The target here is the DUF7674 domain-containing protein from Siphonobacter, and the binder is a small helical protein of 94 residues. Every structure and every verdict on binding below was computed; nothing was measured in a laboratory.

Target sequence: MEIRNADVVPLVRTRVPEAQGDLARISPELGPCKVMALLSELTHRFADHHDFIAVKHCFVAADELLADGSHQIRNAVCANYVYSLASLLDRHDESAEVLIHLMPLQLRSEYIRQISNSLP
Starting binder sequence: NRSKAVAVAYLKEGKAKLEEFMKKNKDKAKDPIADILEVADILMALEEGLEKIKKRMPPEERKEIRKIIRDLSSATTPEELLKLLEKYIEELKN

Predicted complex (target, then binder):
């Protein structure tokens, strides 16, 4: 079943219990782009604190939205989530390797696609 | 059918790798980072294999494999992944 805009906030809340406070204050009507930007901020925060379980939960939420979301939702994941993770994932060090390995298949494929397209 | 048999083979291979990891670490102090890395490595291979099988199936049969990939992908601990592997190995055999 295709995920709709109204389903995005509840899905993220369910998948990322570590961010209950941040997510409790957002409207379910908040657009997918803003929700994905918030998820990226949360992912950065969790990664900075080495909370890899919480990072995995964020990645799983984004992967589900990318796999089953409407075209608008999938574009938001690509443009506002995956693109904004570059500062964590492009470092070519051990922590970036861990983060990349935590990514589920659809999310990881999109990250690889984006880094391939950013070559000069 | 043959696609399900191949899927079971992938799941069993992943289970064997996971059990070997858990056995080697049975008496060691808990190491969540080592655990999540091993889970992630097993998941990469499983997801790739199951995706290939899914693409070869008729579209109407793909839903079951898609659900399996989704559920497996959410695992963060060896114990969680093991339970899911055992569940889906048994379900696909029947």
């Amino acid at each position: 079943m295709e995920i709709r805009n109204a389903d995005v906030v509840p899905l993220v809340r369910t998948r990322v219990p570590e961010a209950q406070g941040d997510l409790a204050r957002i409207s379910p009507e908040l657009g997918p782009c803003k929700v994905m930007a918030l998820l990226s901020e949360l992912t950065h925060r969790f990664a900075d604190h080495h909370d890899f379980i919480a990072v995995k939960h964020c990645f799983v939420a984004a992967d589900e939205l990318l796999a089953d979301g409407s075209h608008q939702i999938r574009n938001a994941v690509c443009a506002n989530y995956v693109y904004s993770l570059a500062s964590l994932l492009d470092r070519h060090d051990e922590s970036a390797e861990v983060l990349i390995h935590l990514m589920p298949l659809q999310l990881r494929s999109e990250y690889i696609r984006q880094i391939s397209n950013s070559l000069p | 059918n043959r696609s399900k048999a191949v899927a079971v083979a992938y799941l069993k291979e992943g289970k064997a790798k996971l059990e070997e990891f858990m056995k080697k670490n049975k008496d060691k102090a808990k190491d969540p980072i080592a655990d999540i890395l091993e889970v992630a490595d097993i998941l990469m291979a499983l997801e790739e294999g199951l995706e290939k099988i899914k693409k070869r199936m008729p579209p109407e049969e793909r839903k079951e494999i898609r659900k399996i990939i989704r559920d497996l992908s959410s695992a963060t601990t060896p114990e969680e992944l093991l339970k899911l592997l055992e569940k889906y190995i048994e379900e696909l055999k029947n």

The starting design laid its second and third helices against the target. Helix 2 supplied a largely nonpolar stripe. Binder I33 rested on target F52, and I36 sat among I53, K56 and L102. Further along, L37 touched V98, A40 touched H101 and L102, and M44 lay against H101 and R108. Near the end of this stripe the chemistry became more polar: the side chain of E47 hydrogen-bonded to the backbone of target L105, touched that residue's side chain and formed a salt bridge with R108, while E51 also leaned on L105. Helix 3 faced a more acidic area, where binder R70 formed salt bridges with target E64 and D68. The backbone of S73 hydrogen-bonded to K56, and T76, in the loop after helix 3, touched K56 too. This design was the first reference, and each step below was compared with the best design up to that point.

The first step made the mutation I36L, in the middle of the helix 2 stripe, and predicted binding was improved. Isoleucine had touched target I53, K56 and L102. Leucine kept all three neighbors and added F52. The two side chains are equally greasy and differ only in where they branch, so a likely reason is that leucine's shape filled this nonpolar site more fully. I36L was carried forward into the reference.

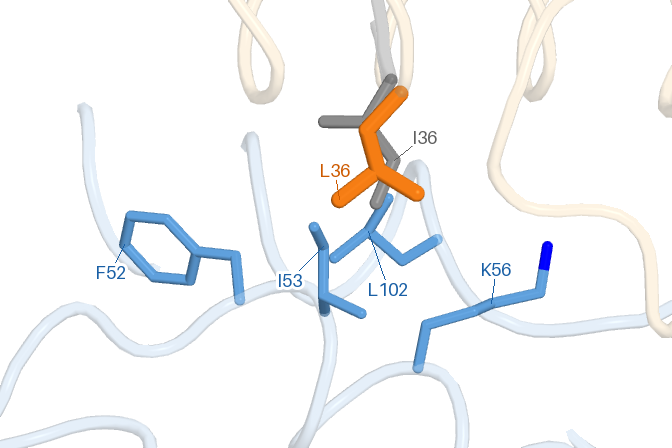
Close-up of I36L, with the old side chain in gray, the new one in orange and target residues F52, I53, K56 and L102 in blue. These views use one predicted model apiece and draw its polar contacts as dashes; some don't hold up in repeat predictions, and the text doesn't count them.

The next step was M44D, further along helix 2. By the score, the variant was inferior to the reference. Methionine had rested against target H101 and R108; aspartate instead formed a salt bridge with R108. Elsewhere, L37 gained contact with H101, while E51 lost L105 and the backbone hydrogen bond from S73 to K56 disappeared. The new charge pair evidently did not compensate, perhaps because a short, charged side chain gave up methionine's nonpolar surface. M44 stayed.

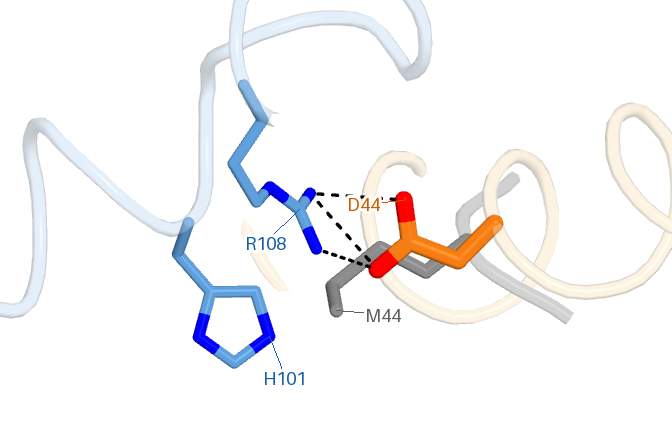
Close-up of M44D with target residues H101 and R108.

At E47, one helical turn from M44, the mutation E47M was tried. It was expected to be a far weaker binder. In the reference, the glutamate side chain hydrogen-bonded to the backbone of target L105 and also lay against that residue. Methionine made only slight contact with L105, and neighboring M44 lost its contact with H101. Methionine's side chain cannot replace glutamate's hydrogen bond, which probably accounts for part of the loss. The reference kept E47.

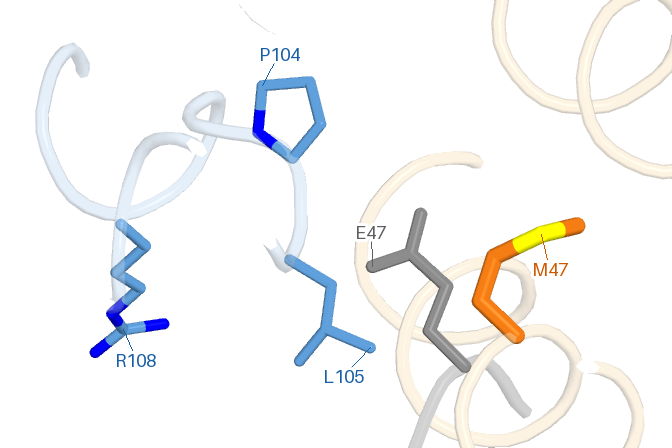
Close-up of E47M with target residues P104, L105 and R108.

Position 44 was then revisited with M44E, which placed a longer acid where aspartate had been tried. Again the mutation was predicted to impair binding. Glutamate reached R108, both touching it and forming a salt bridge, but the contact that methionine had made with H101 was gone. As with aspartate, an inference that fits is that gaining a charge pair was worth less here than keeping an uncharged, nonpolar side chain. The reference was unchanged.

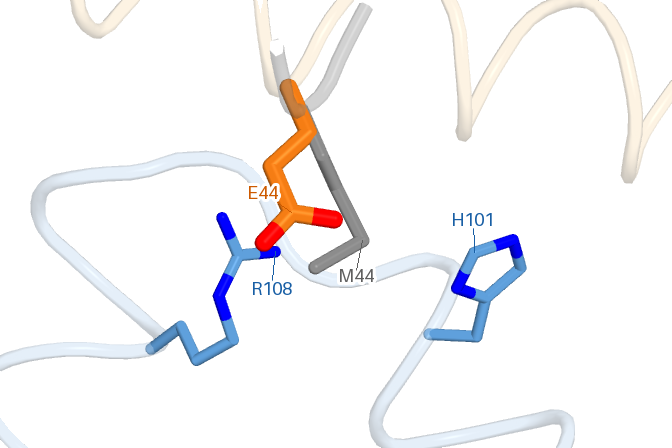
Close-up of M44E with target residues H101 and R108.

Attention moved to helix 3 with S73M, and predicted binding was reduced. Serine's contribution had come through its backbone, which hydrogen-bonded to target K56. That bond was lost, and the methionine side chain only grazed K56 and V60. There were changes on helix 2 as well: L37 gained a backbone hydrogen bond and side-chain contact with H101, M44 lost its contact with H101, and E47 came near target D63, another negative charge. A long nonpolar side chain probably found too little greasy surface here to be useful. S73 was retained.

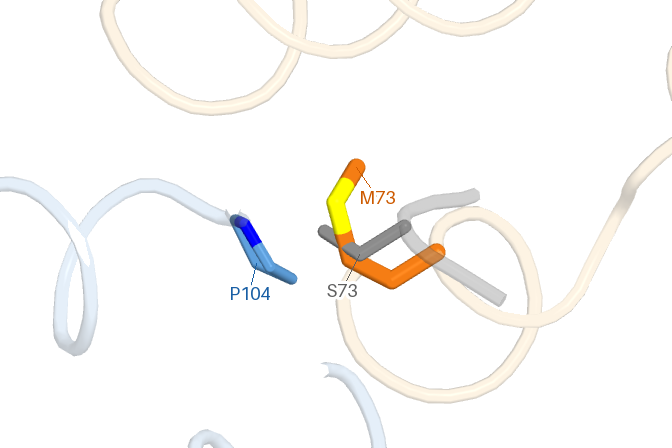
Close-up of S73M with target residue P104.

R70, one turn before S73 on helix 3, was next changed by the mutation R70S. The variant was expected to be a weaker binder than the reference. The arginine had formed salt bridges with target D63 and D68 and had lain against E64. Serine kept only a hydrogen bond to E64. The simplest inference is that a small neutral side chain could not replace a long positive one among these acids. R70 remained in the reference.

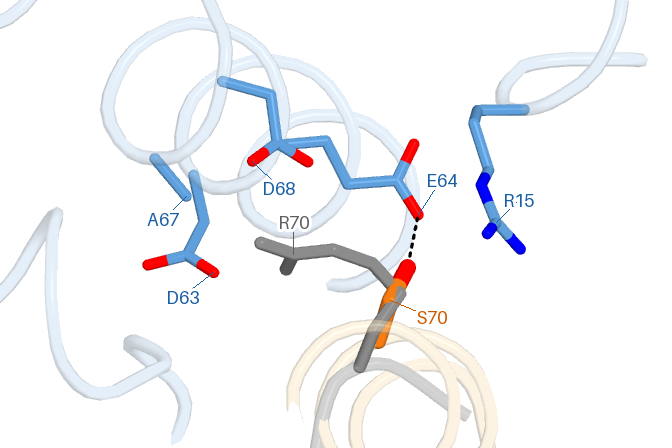
Close-up of R70S with target residues R15, D63, E64, A67 and D68.

The next mutation, L36W, returned to the site changed in the first step, and by the score it was far inferior. Leucine had nestled among target F52, I53, K56 and L102. With tryptophan, the model gave no dependable placement against the target, so the new contacts could not be read. Tryptophan is nonpolar enough for such a site but much bulkier than leucine, and size is the likeliest objection. L36 stayed in place.

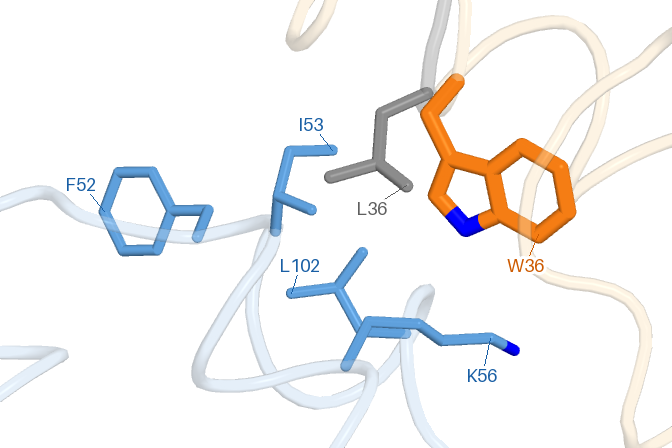
Close-up of L36W with target residues F52, I53, K56 and L102.

Another substitution at position 70, R70A, was also predicted to impair binding. Alanine still touched target E64, but the salt bridges from arginine to D63 and D68 were gone. Two contacts were lost elsewhere: M44 with H101, and the backbone of S73 with K56. Together with R70S, this result suggests that the positive charge mattered at this position, since neither small neutral replacement could supply it. The reference kept its arginine.

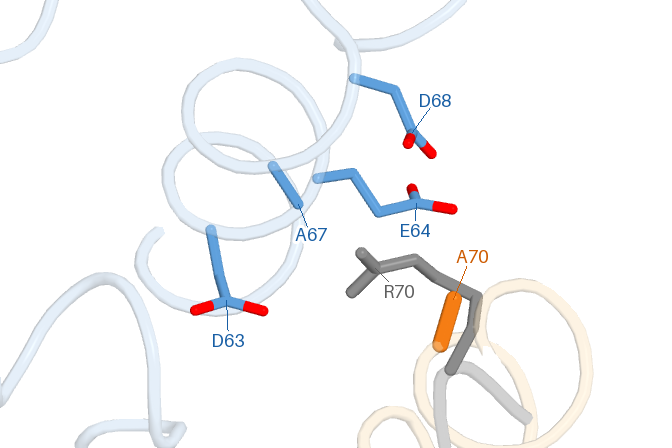
Close-up of R70A with target residues D63, E64, A67 and D68.

The following step combined two mutations on helix 2, D41T + E47F, and predicted binding was greatly reduced. In the reference, D41 hydrogen-bonded to target H101 and touched it, while E47 held the backbone and side chain of L105. Neither new side chain was placed reliably by the model. Both replacements removed a negative charge, and phenylalanine could not supply E47's side-chain hydrogen bond. Because the two changes were made together, however, their shares of the loss cannot be separated. Neither was kept.

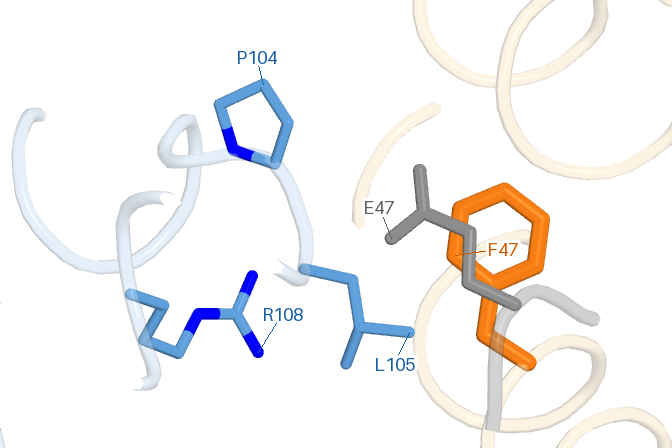
Close-up of E47F with target residues P104, L105 and R108.

S73W put the largest natural side chain at position 73. The mutation yielded an inferior design by the score, even though its contacts looked richer. Tryptophan touched target K56, L102, M103 and P104, whereas serine had offered only its backbone hydrogen bond to K56. The backbone of A75 took up a hydrogen bond to K56, while T76 lost its contact with that residue. These contacts do not explain the poorer prediction; they show that more touching is not always better. S73 was kept.

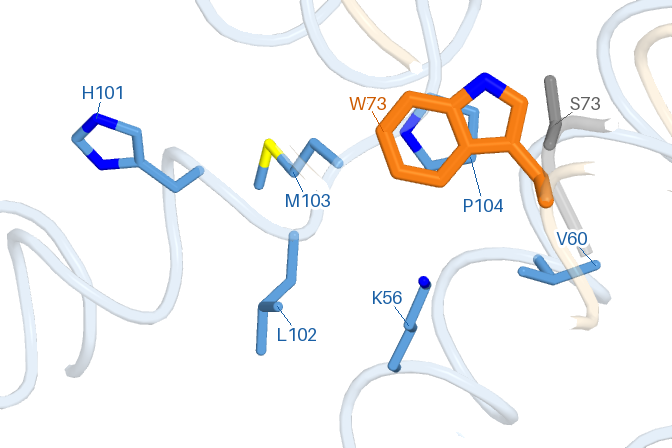
Close-up of S73W with target residues K56, V60, H101, L102, M103 and P104.

A second pair on helix 2, L36F + E47V, was expected to be a much weaker binder. L36 had been surrounded by F52, I53, K56 and L102, and E47 had been bonded to the backbone of L105. The model did not settle on a trustworthy position for either new residue. Valine lacks the polar group that made E47's hydrogen bond, while phenylalanine is larger than the leucine it replaced. Either change might have done harm, but this step could not say which did. The reference stood.

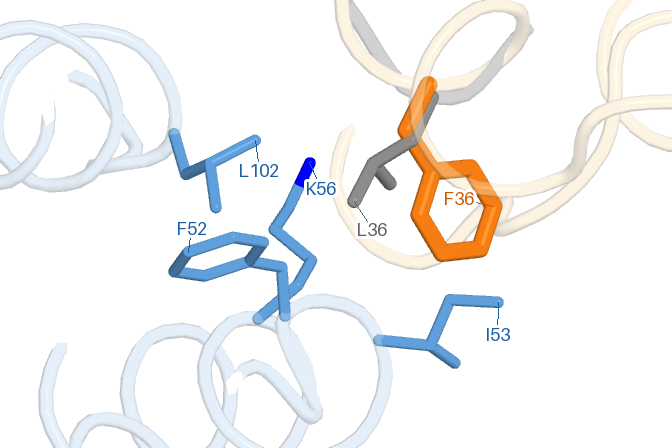
Close-up of L36F, laid onto the earlier design's pose, with target residues F52, I53, K56 and L102.

Next, L36A on helix 2 was paired with R66E on helix 3. Predicted binding was again far worse than the reference's. Alanine is much smaller than leucine and would leave less nonpolar surface for F52, I53, K56 and L102. R66 had made only marginal contact with target D68, and glutamate would bring a negative charge towards that acid. Both ideas are plausible, but the variant had no reliable pose and its mutations were not tested separately, so blame cannot be assigned. L36 and R66 were both retained.

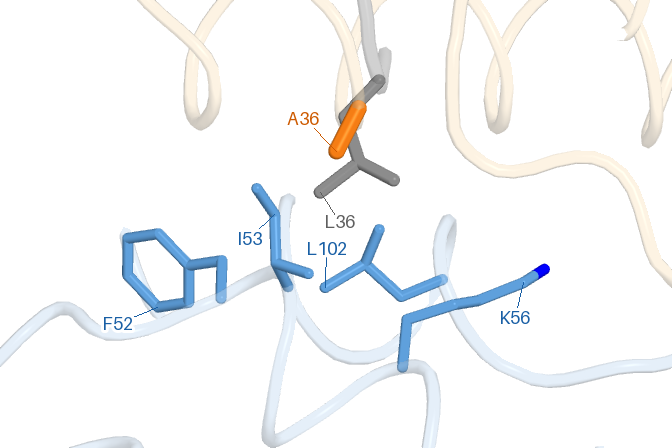
Close-up of L36A with target residues F52, I53, K56 and L102.

A40S exchanged one small side chain for another on helix 2, and predicted binding was essentially unchanged. Alanine had touched target H101. Serine instead hydrogen-bonded to K56, while the backbone hydrogen bond from S73 to the same lysine was lost. One polar contact to K56 thus replaced another, which may be why the balance hardly moved. With no gain to carry forward, the reference kept A40.

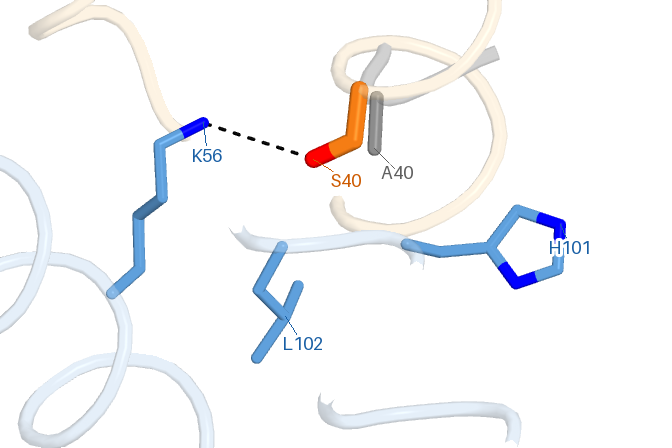
Close-up of A40S with target residues K56, H101 and L102.

The next step joined I33L, near the start of helix 2, with S73N on helix 3, and the pair was predicted to improve binding. Leucine 33 touched target F52 just as isoleucine had. Asparagine 73 lost the backbone hydrogen bond to K56 and made only light contact with K56, V60, D63 and P104. Around them, L37 gained H101, and M44 exchanged H101 for P104 and L105, while E51 lost L105. The improvement belongs to the pair: nothing here shows whether one mutation or both produced it. I33L and S73N joined I36L in the reference.

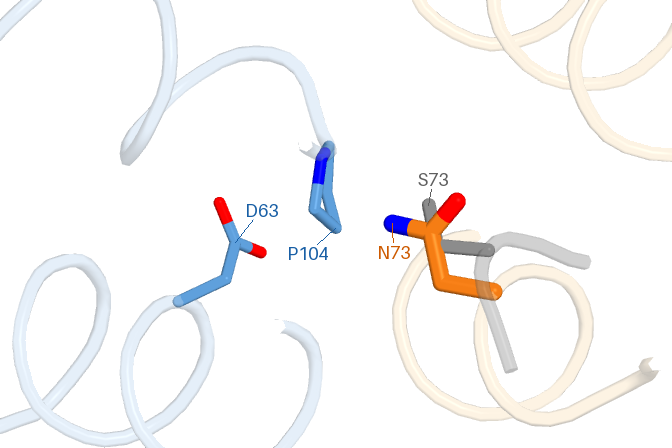
Close-up of S73N with target residues D63 and P104.

With this new reference, R66M was tried on helix 3, and the variant was expected to be a weaker binder. R66 now touched target D68 and formed a salt bridge with it; methionine had no lasting contact with the target. R70 also moved away from target R15, whose matching positive charge had been nearby. That should have been a small relief, yet the prediction still worsened, so the lost pairing between R66 and D68 is the more likely cause. R66 was kept.

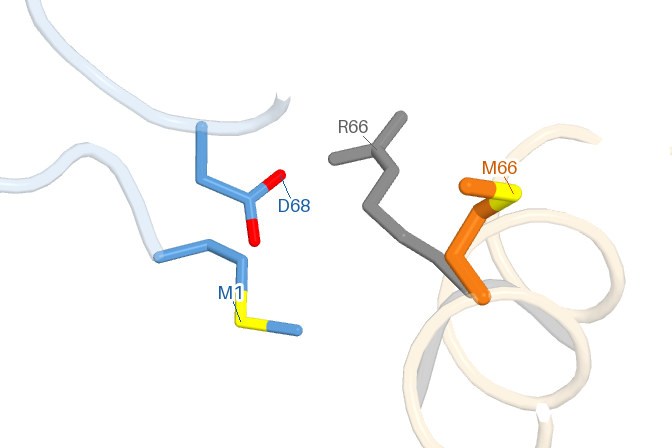
Close-up of R66M with target residues M1 and D68.

In the loop following helix 3, the mutation T76L was predicted to impair binding severely. Threonine had touched target I53 and K56; leucine touched K56 and H57 instead. R70 lost its salt bridge with E64 and its proximity to R15. Leucine is larger and lacks threonine's polar group, so it may have disturbed this edge of the interface, but the listed contacts do not fully account for so large a drop. T76 stayed.

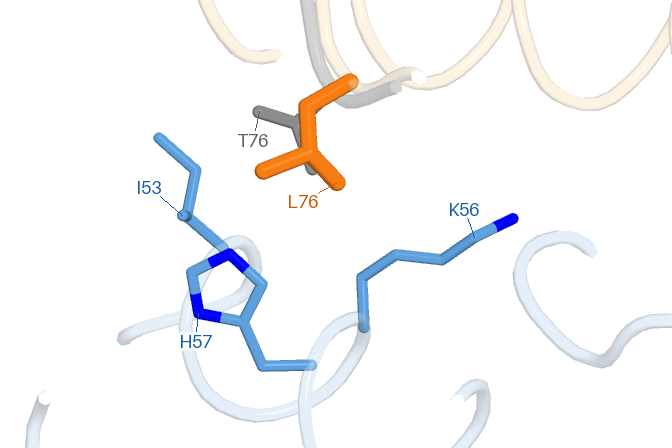
Close-up of T76L with target residues I53, K56 and H57.

Position 44 was changed once more, this time by M44F, and the result was superior by the score. Methionine had been lying against target P104, L105 and R108, and phenylalanine touched the same three residues. L37 gave up H101 for V98 and L102, and E51 regained L105. A broad, nonpolar aromatic ring probably suited this surface better than methionine's thin chain, an inference that also agrees with the poorer showing of both acids. M44F was carried into the reference.

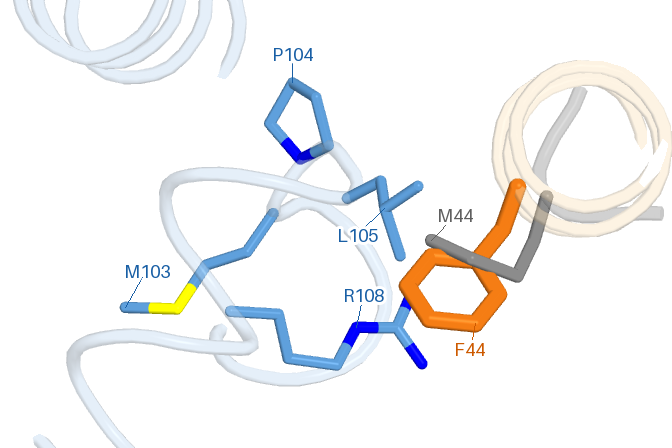
Close-up of M44F with target residues M103, P104, L105 and R108.

E47Q then removed the charge at position 47 while nearly preserving the side chain's size. Predicted binding was reduced. Glutamate had bonded to the backbone of L105 and touched its side chain, with the negative charge of target D63 close by. Glutamine kept both interactions with L105 and added a hydrogen bond to D63. On contacts alone it might have been expected to do at least as well, so they do not explain the decline. E47 remained in the reference.

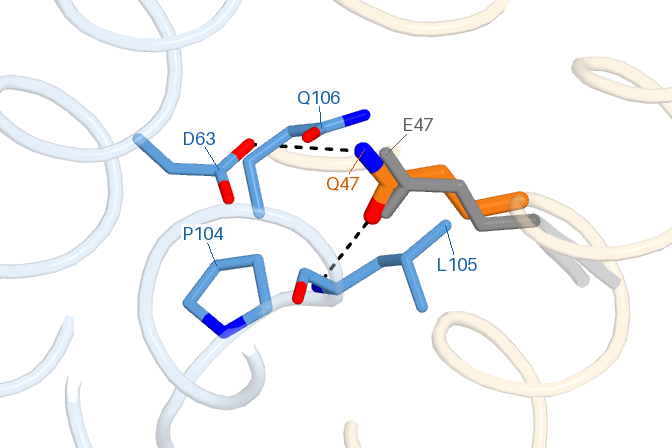
Close-up of E47Q with target residues D63, P104, L105 and Q106.

The best design overall was therefore the reference carrying I33L, I36L, M44F and S73N, which was predicted to be a far stronger binder than the starting design.

Sequence of the best design: NRSKAVAVAYLKEGKAKLEEFMKKNKDKAKDPLADLLEVADILFALEEGLEKIKKRMPPEERKEIRKIIRDLNSATTPEELLKLLEKYIEELKN

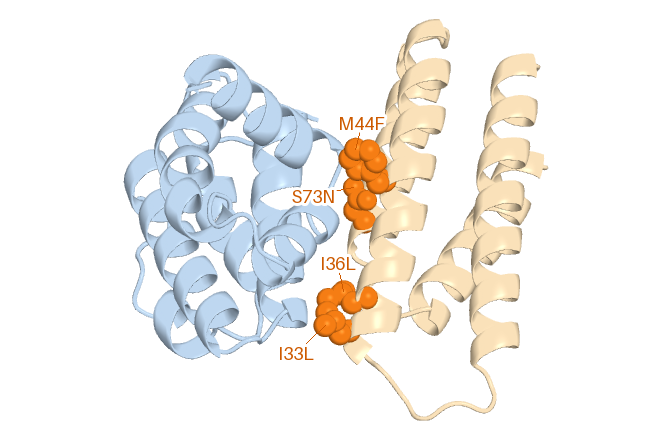
The whole final complex, with the target in pale blue, the binder in pale orange and the side chains that differ from the start shown as orange spheres.

Taken together, the predictions favored a binder that offers this target a nonpolar stripe on one helix and positive charge on the next. At the center of the stripe, position 36 called for a medium-sized greasy side chain among F52, I53, K56 and L102. Leucine surpassed isoleucine, and tryptophan was far worse; phenylalanine and alanine also appeared in poor designs, but only alongside other mutations. Leucine at position 33, against F52, was compatible with the best design, though its own effect was never isolated. Position 40 accepted either alanine or serine. At position 44, beside P104, L105 and R108, the predictions favored a broad nonpolar side chain and disfavored acids, even when those acids paired with R108.

Polar groups still had their places. Position 47 was best left as glutamate, which bonded to the backbone of L105: methionine was far worse and glutamine moderately so, although the reason for glutamine's deficit remained unclear. Arginines at positions 66 and 70 suited the acidic patch of D63, E64 and D68, and neutral replacements tested alone weakened the prediction at both. Position 73 did poorly with large nonpolar side chains; asparagine served well there, but only in combination with I33L. Threonine at position 76 was much preferred to leucine. The broader lesson was to match the character of each part of the surface, and not to count an added contact or salt bridge as a gain in itself.